# Mutating a minibinder against a DUF600 family protein

The target is a DUF600 family protein from Alphaproteobacteria.

Target sequence: MTFDKVRADALIVEIGRMIAADPSYVSRDWIGAALVIEVAPRRRMYGFVYLADGDWEAETPGDFEIIEKAETLSDIMAVEDKRWTRCLVQLTQPGPELKIQFDYGSEDWNVSPSNHVEMVDKLRP

Starting binder: MLKLFLKKKNKTVLEIKFDDKKEVFAFIKEIKKLGDDYEAYAKDDGKKIYLFRGKNKLKLFDDQ

The two are predicted to dock like this:
Amino acid sequence: MTFDKVRADALIVEIGRMIAADPSYVSRDWIGAALVIEVAPRRRMYGFVYLADGDWEAETPGDFEIIEKAETLSDIMAVEDKRWTRCLVQLTQPGPELKIQFDYGSEDWNVSPSNHVEMVDKLRP
Amino acid sequence: MLKLFLKKKNKTVLEIKFDDKKEVFAFIKEIKKLGDDYEAYAKDDGKKIYLFRGKNKLKLFDDQ
């Protein structure tokens, strides 16, 4: 029917904080960041940081705990056997502010060697 | 868990973490189809392990 929104929101905020505090992100002067976390059928993540000059760099957190948190979030949000398999976490400075979106089975954010160029602008906050 | 770095012309254009090394090999197979502009390596305890250093490789989109 519904899921525990309070618990889900707390976990979303925790995930955002873990990204922003990751040494790979703290060391950069980014104005935006995007991270795609896949929790099923297998675990993956990929992402980018966006710089004030309009450039970008590939970046992912050093810690896999973030994927585990995302798995828990997907379990919390599951309703009647429907669960998302990927989420997109976007951060924008200042703040940073957090936005999260969920994918229940499309291929919209599935990265491949042939489409990686498209993902940079597609995922830009 | 493995972190793969995909490079084109000395720029890292994708950094992706995989759960399973079979996923890495499948990804490399697709990279080889794109041509010799790409390099791919993984880090294992900080040590780079080059998985693909394309030179003079044919670009294949599909088997059409």

All structures and binding outcomes here are computed, not measured.

## Trial 1

With L14R/F27E, computed binding goes down sharply. In the parent (the best design so far, here the starting binder), strand residue Leu14 rests against target Tyr46, Val111 and His116, while helix residue Phe27 covers target Ser112 and Pro113. The mutant cannot be placed reliably, plausibly because charges are costly on this largely nonpolar patch.

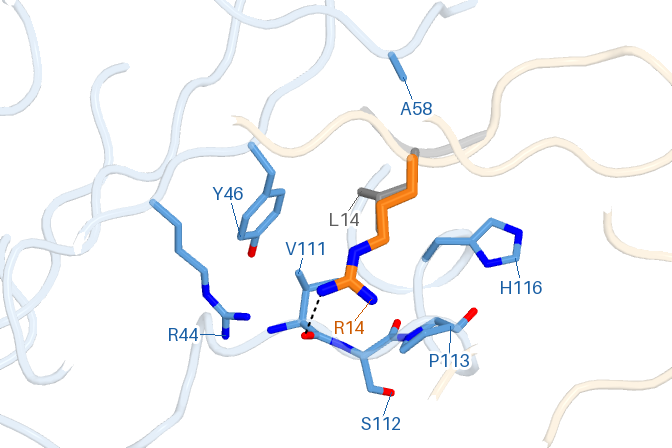
L14R near target Tyr46, Val111 and His116, with the old side chain gray, the new one orange and target residues blue. Each close-up shows one of several predicted models, with close polar atoms joined by dashes; the text follows the consensus of the predictions, so the two can differ.

## Trial 2

L14A/E23Q underperforms in silico. Alanine removes most of the binder's Leu14 side chain, and glutamine lacks the charge behind helix residue Glu23's salt bridge to target Arg42. The modelled pose is again uncertain, and either change could be responsible.

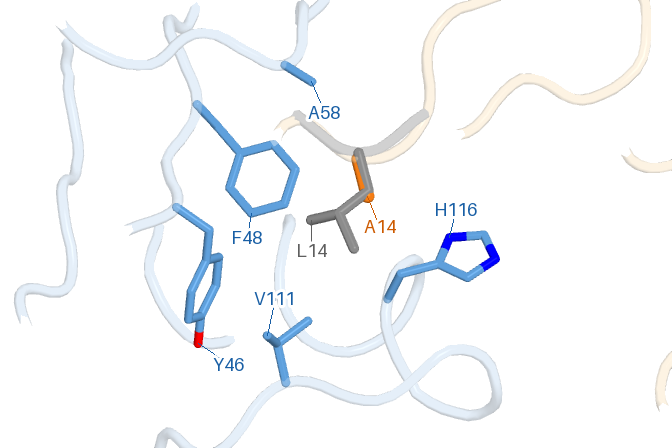
L14A with target Tyr46, Phe48, Val111 and His116.

## Trial 3

K3H/E30G is predicted to be harmless but no improvement, so the parent stays. Binder position 3, on the first strand, loses its hydrogen bond to target Thr60, although binder Lys17 picks one up. Gly30 only grazes target Pro113, suggesting that Glu30's contact there matters little.

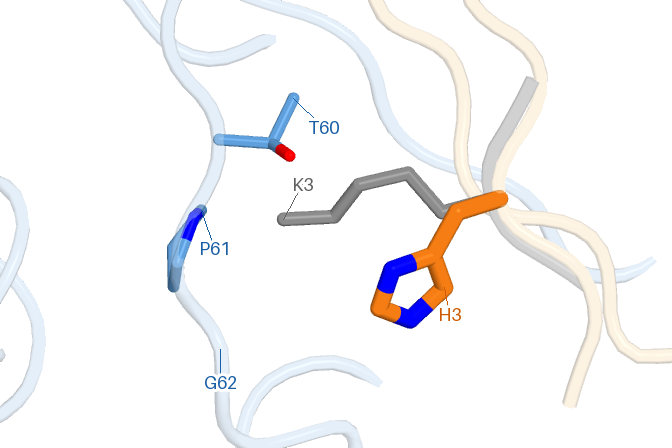
K3H beside target Thr60, Pro61 and Gly62.

## Trial 4

T12S/I16K/D19Q is predicted to diminish binding greatly, and yields no dependable pose. In the parent, Thr12 hardly reaches the target, Ile16 lies against target Tyr46, and loop residue Asp19 forms a salt bridge with target Arg43. Burying a lysine or losing that charge pair could each explain the drop.

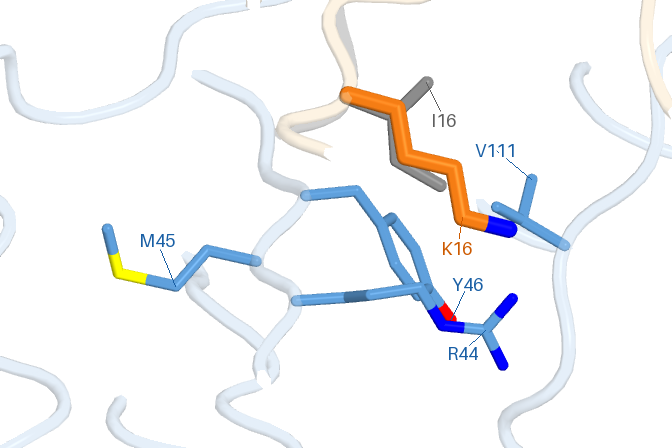
I16K with target Arg44, Met45, Tyr46 and Val111.

## Trial 5

K17L/E30D is predicted to boost binding greatly and becomes the parent. Binder Leu17 keeps the backbone hydrogen bond to target Met45 that pairs the two proteins' strands. It gives up lysine's hydrogen bonds to the target backbone at Pro61 and Gly62, and nestles against Met45, Gly62 and Phe64. Binder Asp30 lets go of target Pro113. A hydrophobic side chain probably suits the Met45 and Phe64 surface better, though the two mutations are not separated.

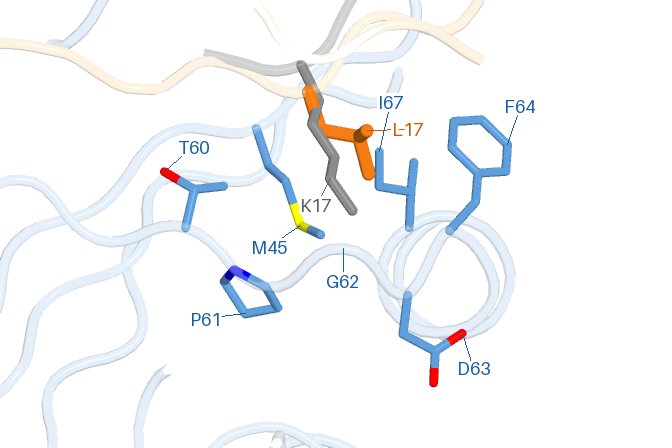
K17L among target Met45, Pro61, Gly62 and Phe64.

## Trial 6

V13L/D19E/Y38F leaves computed binding about level and is not kept. Binder Leu13 touches target His116 but, unlike valine, misses Trp56. Phe38, on the binder's third strand, lacks the hydroxyl that bonded to His116. Binder Glu19 preserves the salt bridge to target Arg43, though not the backbone hydrogen bond.

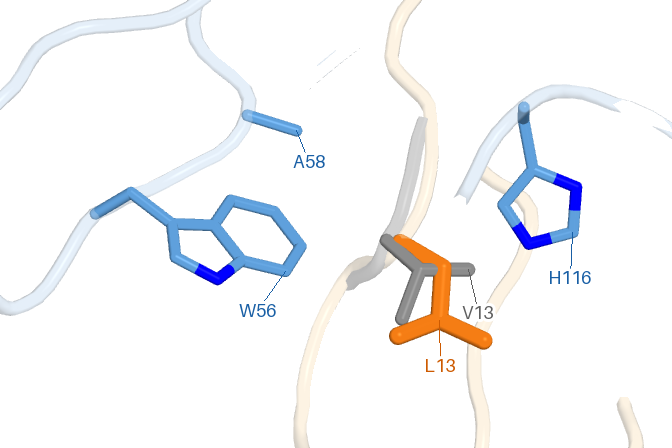
V13L near target Trp56, Ala58 and His116.

## Trial 7

D19S/F27Y is predicted to be harmful. Binder Ser19 still hydrogen-bonds to the backbone of target Arg43 but cannot form a salt bridge, and binder Glu23's bridge to Arg42 also disappears. Binder Tyr27 stays on target Ser112 and Pro113 but misses Val111, which Phe27 reaches in this parent. Weaker charge pairing is one possible cause.

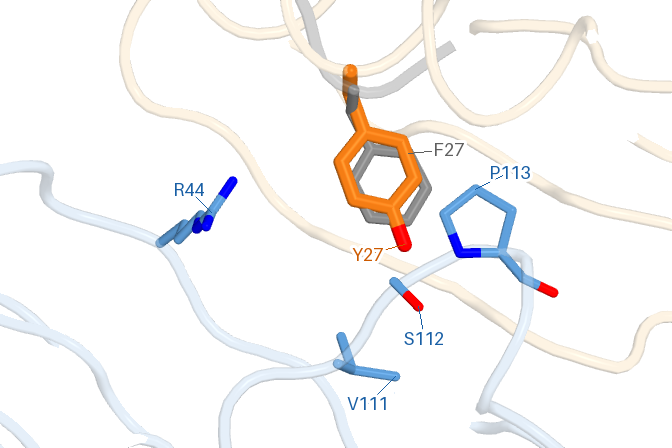
F27Y beside target Val111, Ser112 and Pro113.

## Trial 8

K11M/D19E/E23D outperforms the parent in silico and replaces it. Binder Met11 lies against target Trp56 without lysine's hydrogen bond to its backbone. Binder Glu19 keeps Asp19's contacts with target Arg43 and Phe64, while the shorter Asp23 touches target Arg42 without a salt bridge. Since polar bonds are only lost, the contacts do not explain the gain.

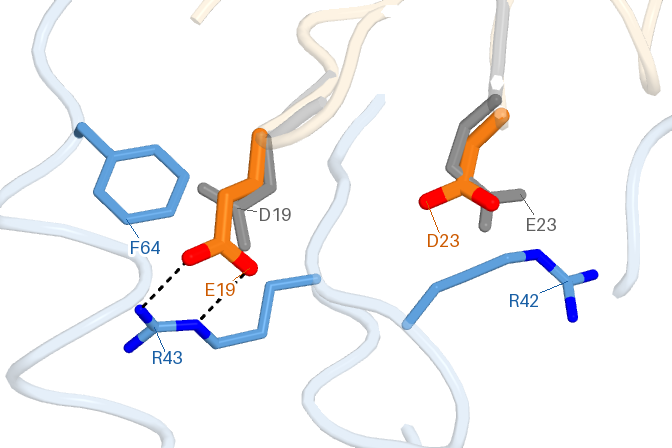
D19E and E23D with target Arg42, Arg43 and Phe64.

## Trial 9

M11R/D30E is predicted to be tolerated, with no real gain, and the parent stands. Binder Arg11 adds a salt bridge to target Asp55 and a hydrogen bond to the Trp56 backbone, and binder Glu30 regains target Pro113. The new polar bonds may be too exposed to water to pay off.

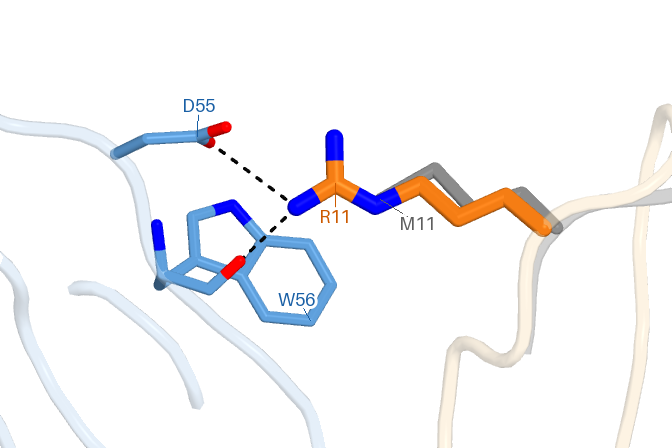
M11R next to target Asp55 and Trp56.

## Trial 10

M1L/K3M sends computed binding far down. The binder's N-terminal residue leaves target Phe64, and Met3 cannot replace Lys3's side-chain hydrogen bond to the Thr60 backbone. Binder Met11 also comes off target Trp56, and Glu19 ends up near the like-charged target Glu68. Trial 3 tolerated losing Lys3, so that bond alone is an unlikely explanation.

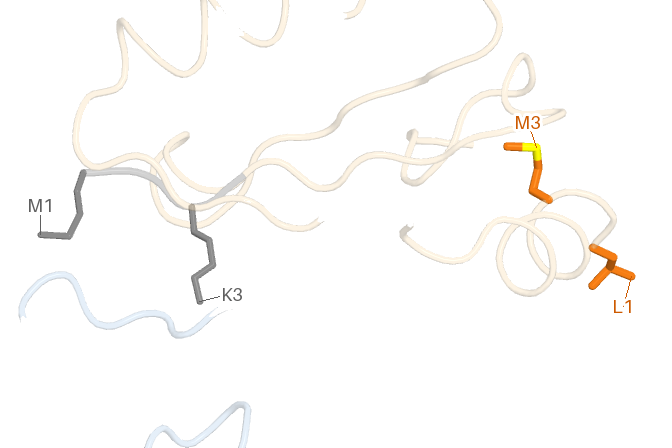
K3M and M1L, with the old binder laid onto the new pose and no target residue close enough to draw.

## Trial 11

F18Y/I31V is predicted to be advantageous and is carried forward. Strand residue Tyr18 keeps phenylalanine's contact with target Arg44 and adds a hydrogen bond, as its hydroxyl allows. In the binder's helix, Val31 meets target Pro113 where Ile31 had no stable contact, and Asp30 joins it, though Phe27 leaves target Val111. Either mutation could supply the gain.

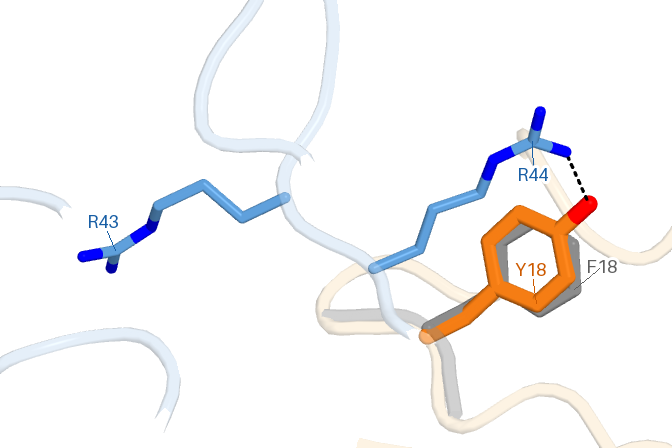
F18Y alongside target Arg43 and Arg44.

## Trial 12

E15W/L17A underperforms by a wide margin in silico. Binder Trp15 removes a like-charge pairing with target Glu59 and spreads over Ala58 to Thr60, but loses glutamate's hydrogen bond to the Thr60 backbone, as does binder Lys3. Binder Ala17 still pairs with target Met45 but cannot reach Gly62 or Phe64. Preserving the strand pairing is apparently not enough.

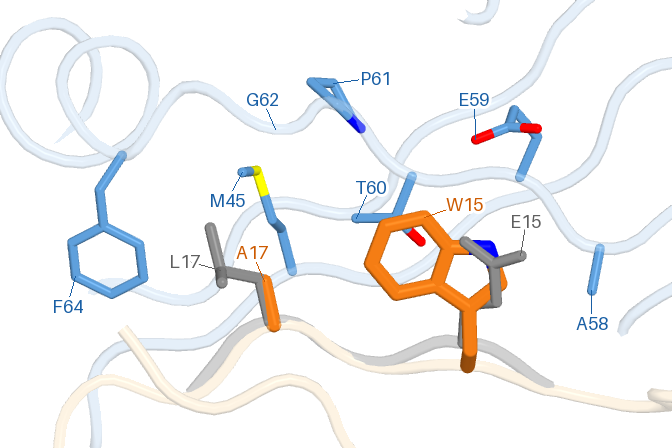
E15W and L17A with target Met45, Glu59, Thr60 and Phe64.

## Trial 13

M11R/V13L/D30E is predicted to diminish binding. Binder Arg11 again bridges to target Asp55, and Glu30 stays on target Pro113. Binder Leu13 touches target His116 as valine did, but binder Tyr38 no longer nestles against that histidine. The other two mutations were neutral together in trial 9, which points toward Leu13, although the parent has since changed.

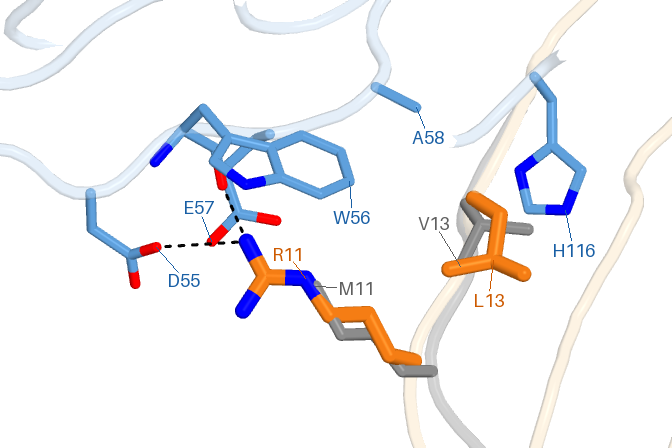
V13L and M11R near target Asp55, Trp56 and His116.

## Trial 14

With I16L/L17V, computed binding goes down. Binder Leu16 contacts target Arg44 and Tyr46 just as isoleucine did. The shorter Val17 keeps target Met45 but trades Gly62 and Phe64 for Thr60. As with alanine, insufficient reach is a reasonable guess.

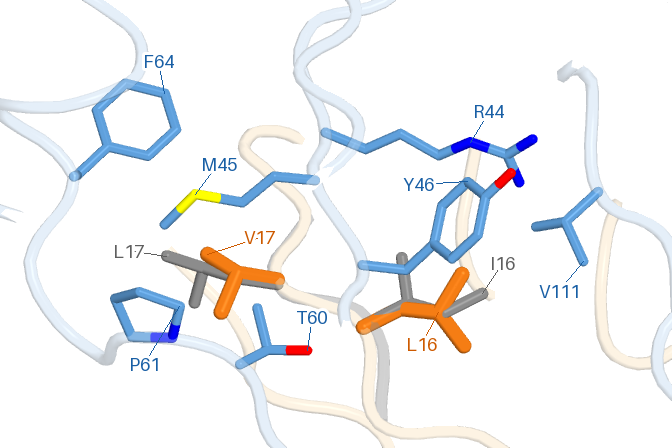
L17V and I16L with target Arg44, Met45, Tyr46, Thr60 and Phe64.

## Trial 15

V13L/Y38F is predicted to be damaging. Binder Leu13 stays against target His116, while binder Phe38 loses the hydrogen bond and only brushes it. The same pair was neutral alongside D19E in trial 6, so its cost seems to depend on the surrounding sequence.

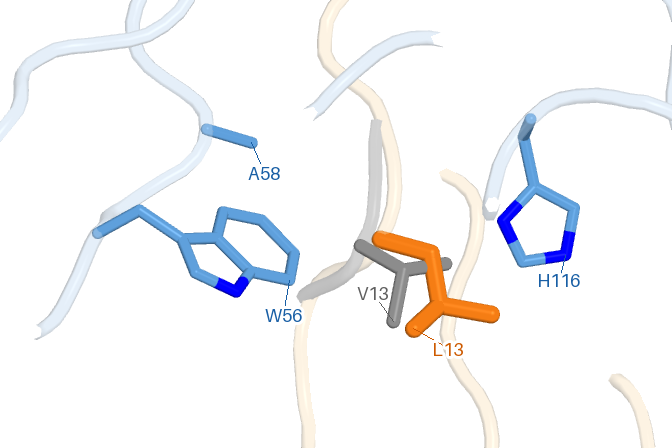
V13L with target Trp56, Ala58 and His116.

## Trial 16

M1F/L17F underperforms the parent in silico. Binder Phe1 holds on to target Phe64, and Phe17 keeps leucine's contacts while adding target Asp63. Next to it along the strand, binder Glu15 loses its main-chain hydrogen bond to target Thr60. The larger rings may nudge the strand out of place.

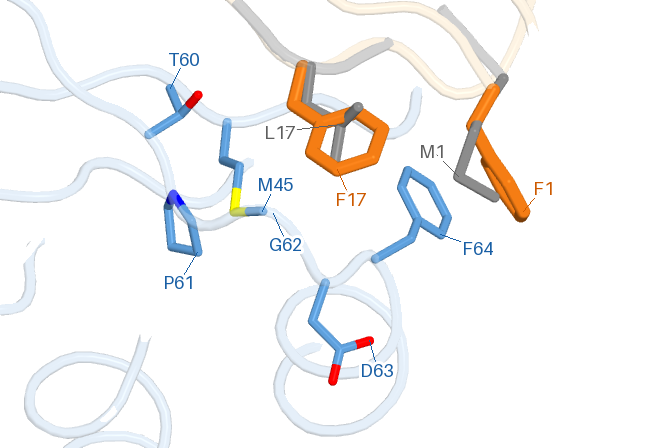
L17F and M1F near target Met45, Gly62, Asp63 and Phe64.

## Trial 17

M1F/L6I/V31A is predicted to be very harmful. This time binder Phe1 loses target Phe64, while Ile6 gives up leucine's faint contact with target His116. Binder Ala31 still touches target Pro113, but Tyr38's hydrogen bond to His116 disappears. Positions 6 and 31 may also support the binder's own fold, though the cause is unresolved.

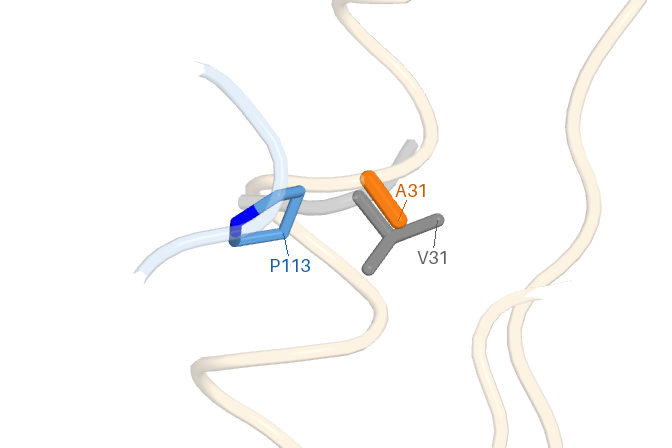
V31A beside target Pro113.

## What the target wants

The best design comes from trial 11 and carries K11M/K17L/F18Y/D19E/E23D/E30D/I31V. Its modelled interface is confident, and its predicted binding is far better than the starting binder's.

Final binder: MLKLFLKKKNMTVLEILYEDKKDVFAFIKDVKKLGDDYEAYAKDDGKKIYLFRGKNKLKLFDDQ

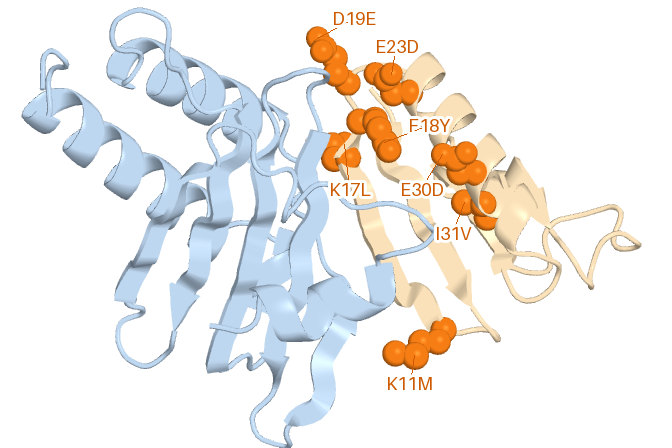
The final complex, with the target pale blue, the binder pale orange and side chains that differ from the start as orange spheres.

Because mutations came in groups, individual preferences are inferences. The predictions favor a binder strand that hydrogen-bonds through its backbone to target Arg43, Met45 and Thr60. Binder position 17 does best with leucine, which spans target Met45 and Phe64; designs with smaller, aromatic or charged residues there rank lower. Binder Leu14 and Ile16 supply hydrophobic cover for target Tyr46. By the target's arginines, the predictions favor binder Tyr18 for Arg44 and an acid at position 19 for Arg43.

Around the edges, they favor keeping binder Met1 on target Phe64, Val13 and Tyr38 on His116, and Phe27 and Val31 on Pro113. Binder positions 11 and 30 look more permissive.

The changes to avoid, by these predictions, are charges at binder positions 14, 16 and 27, removing the acid at 19, and replacing Met1. Extra salt bridges or bulk do not reliably raise computed binding.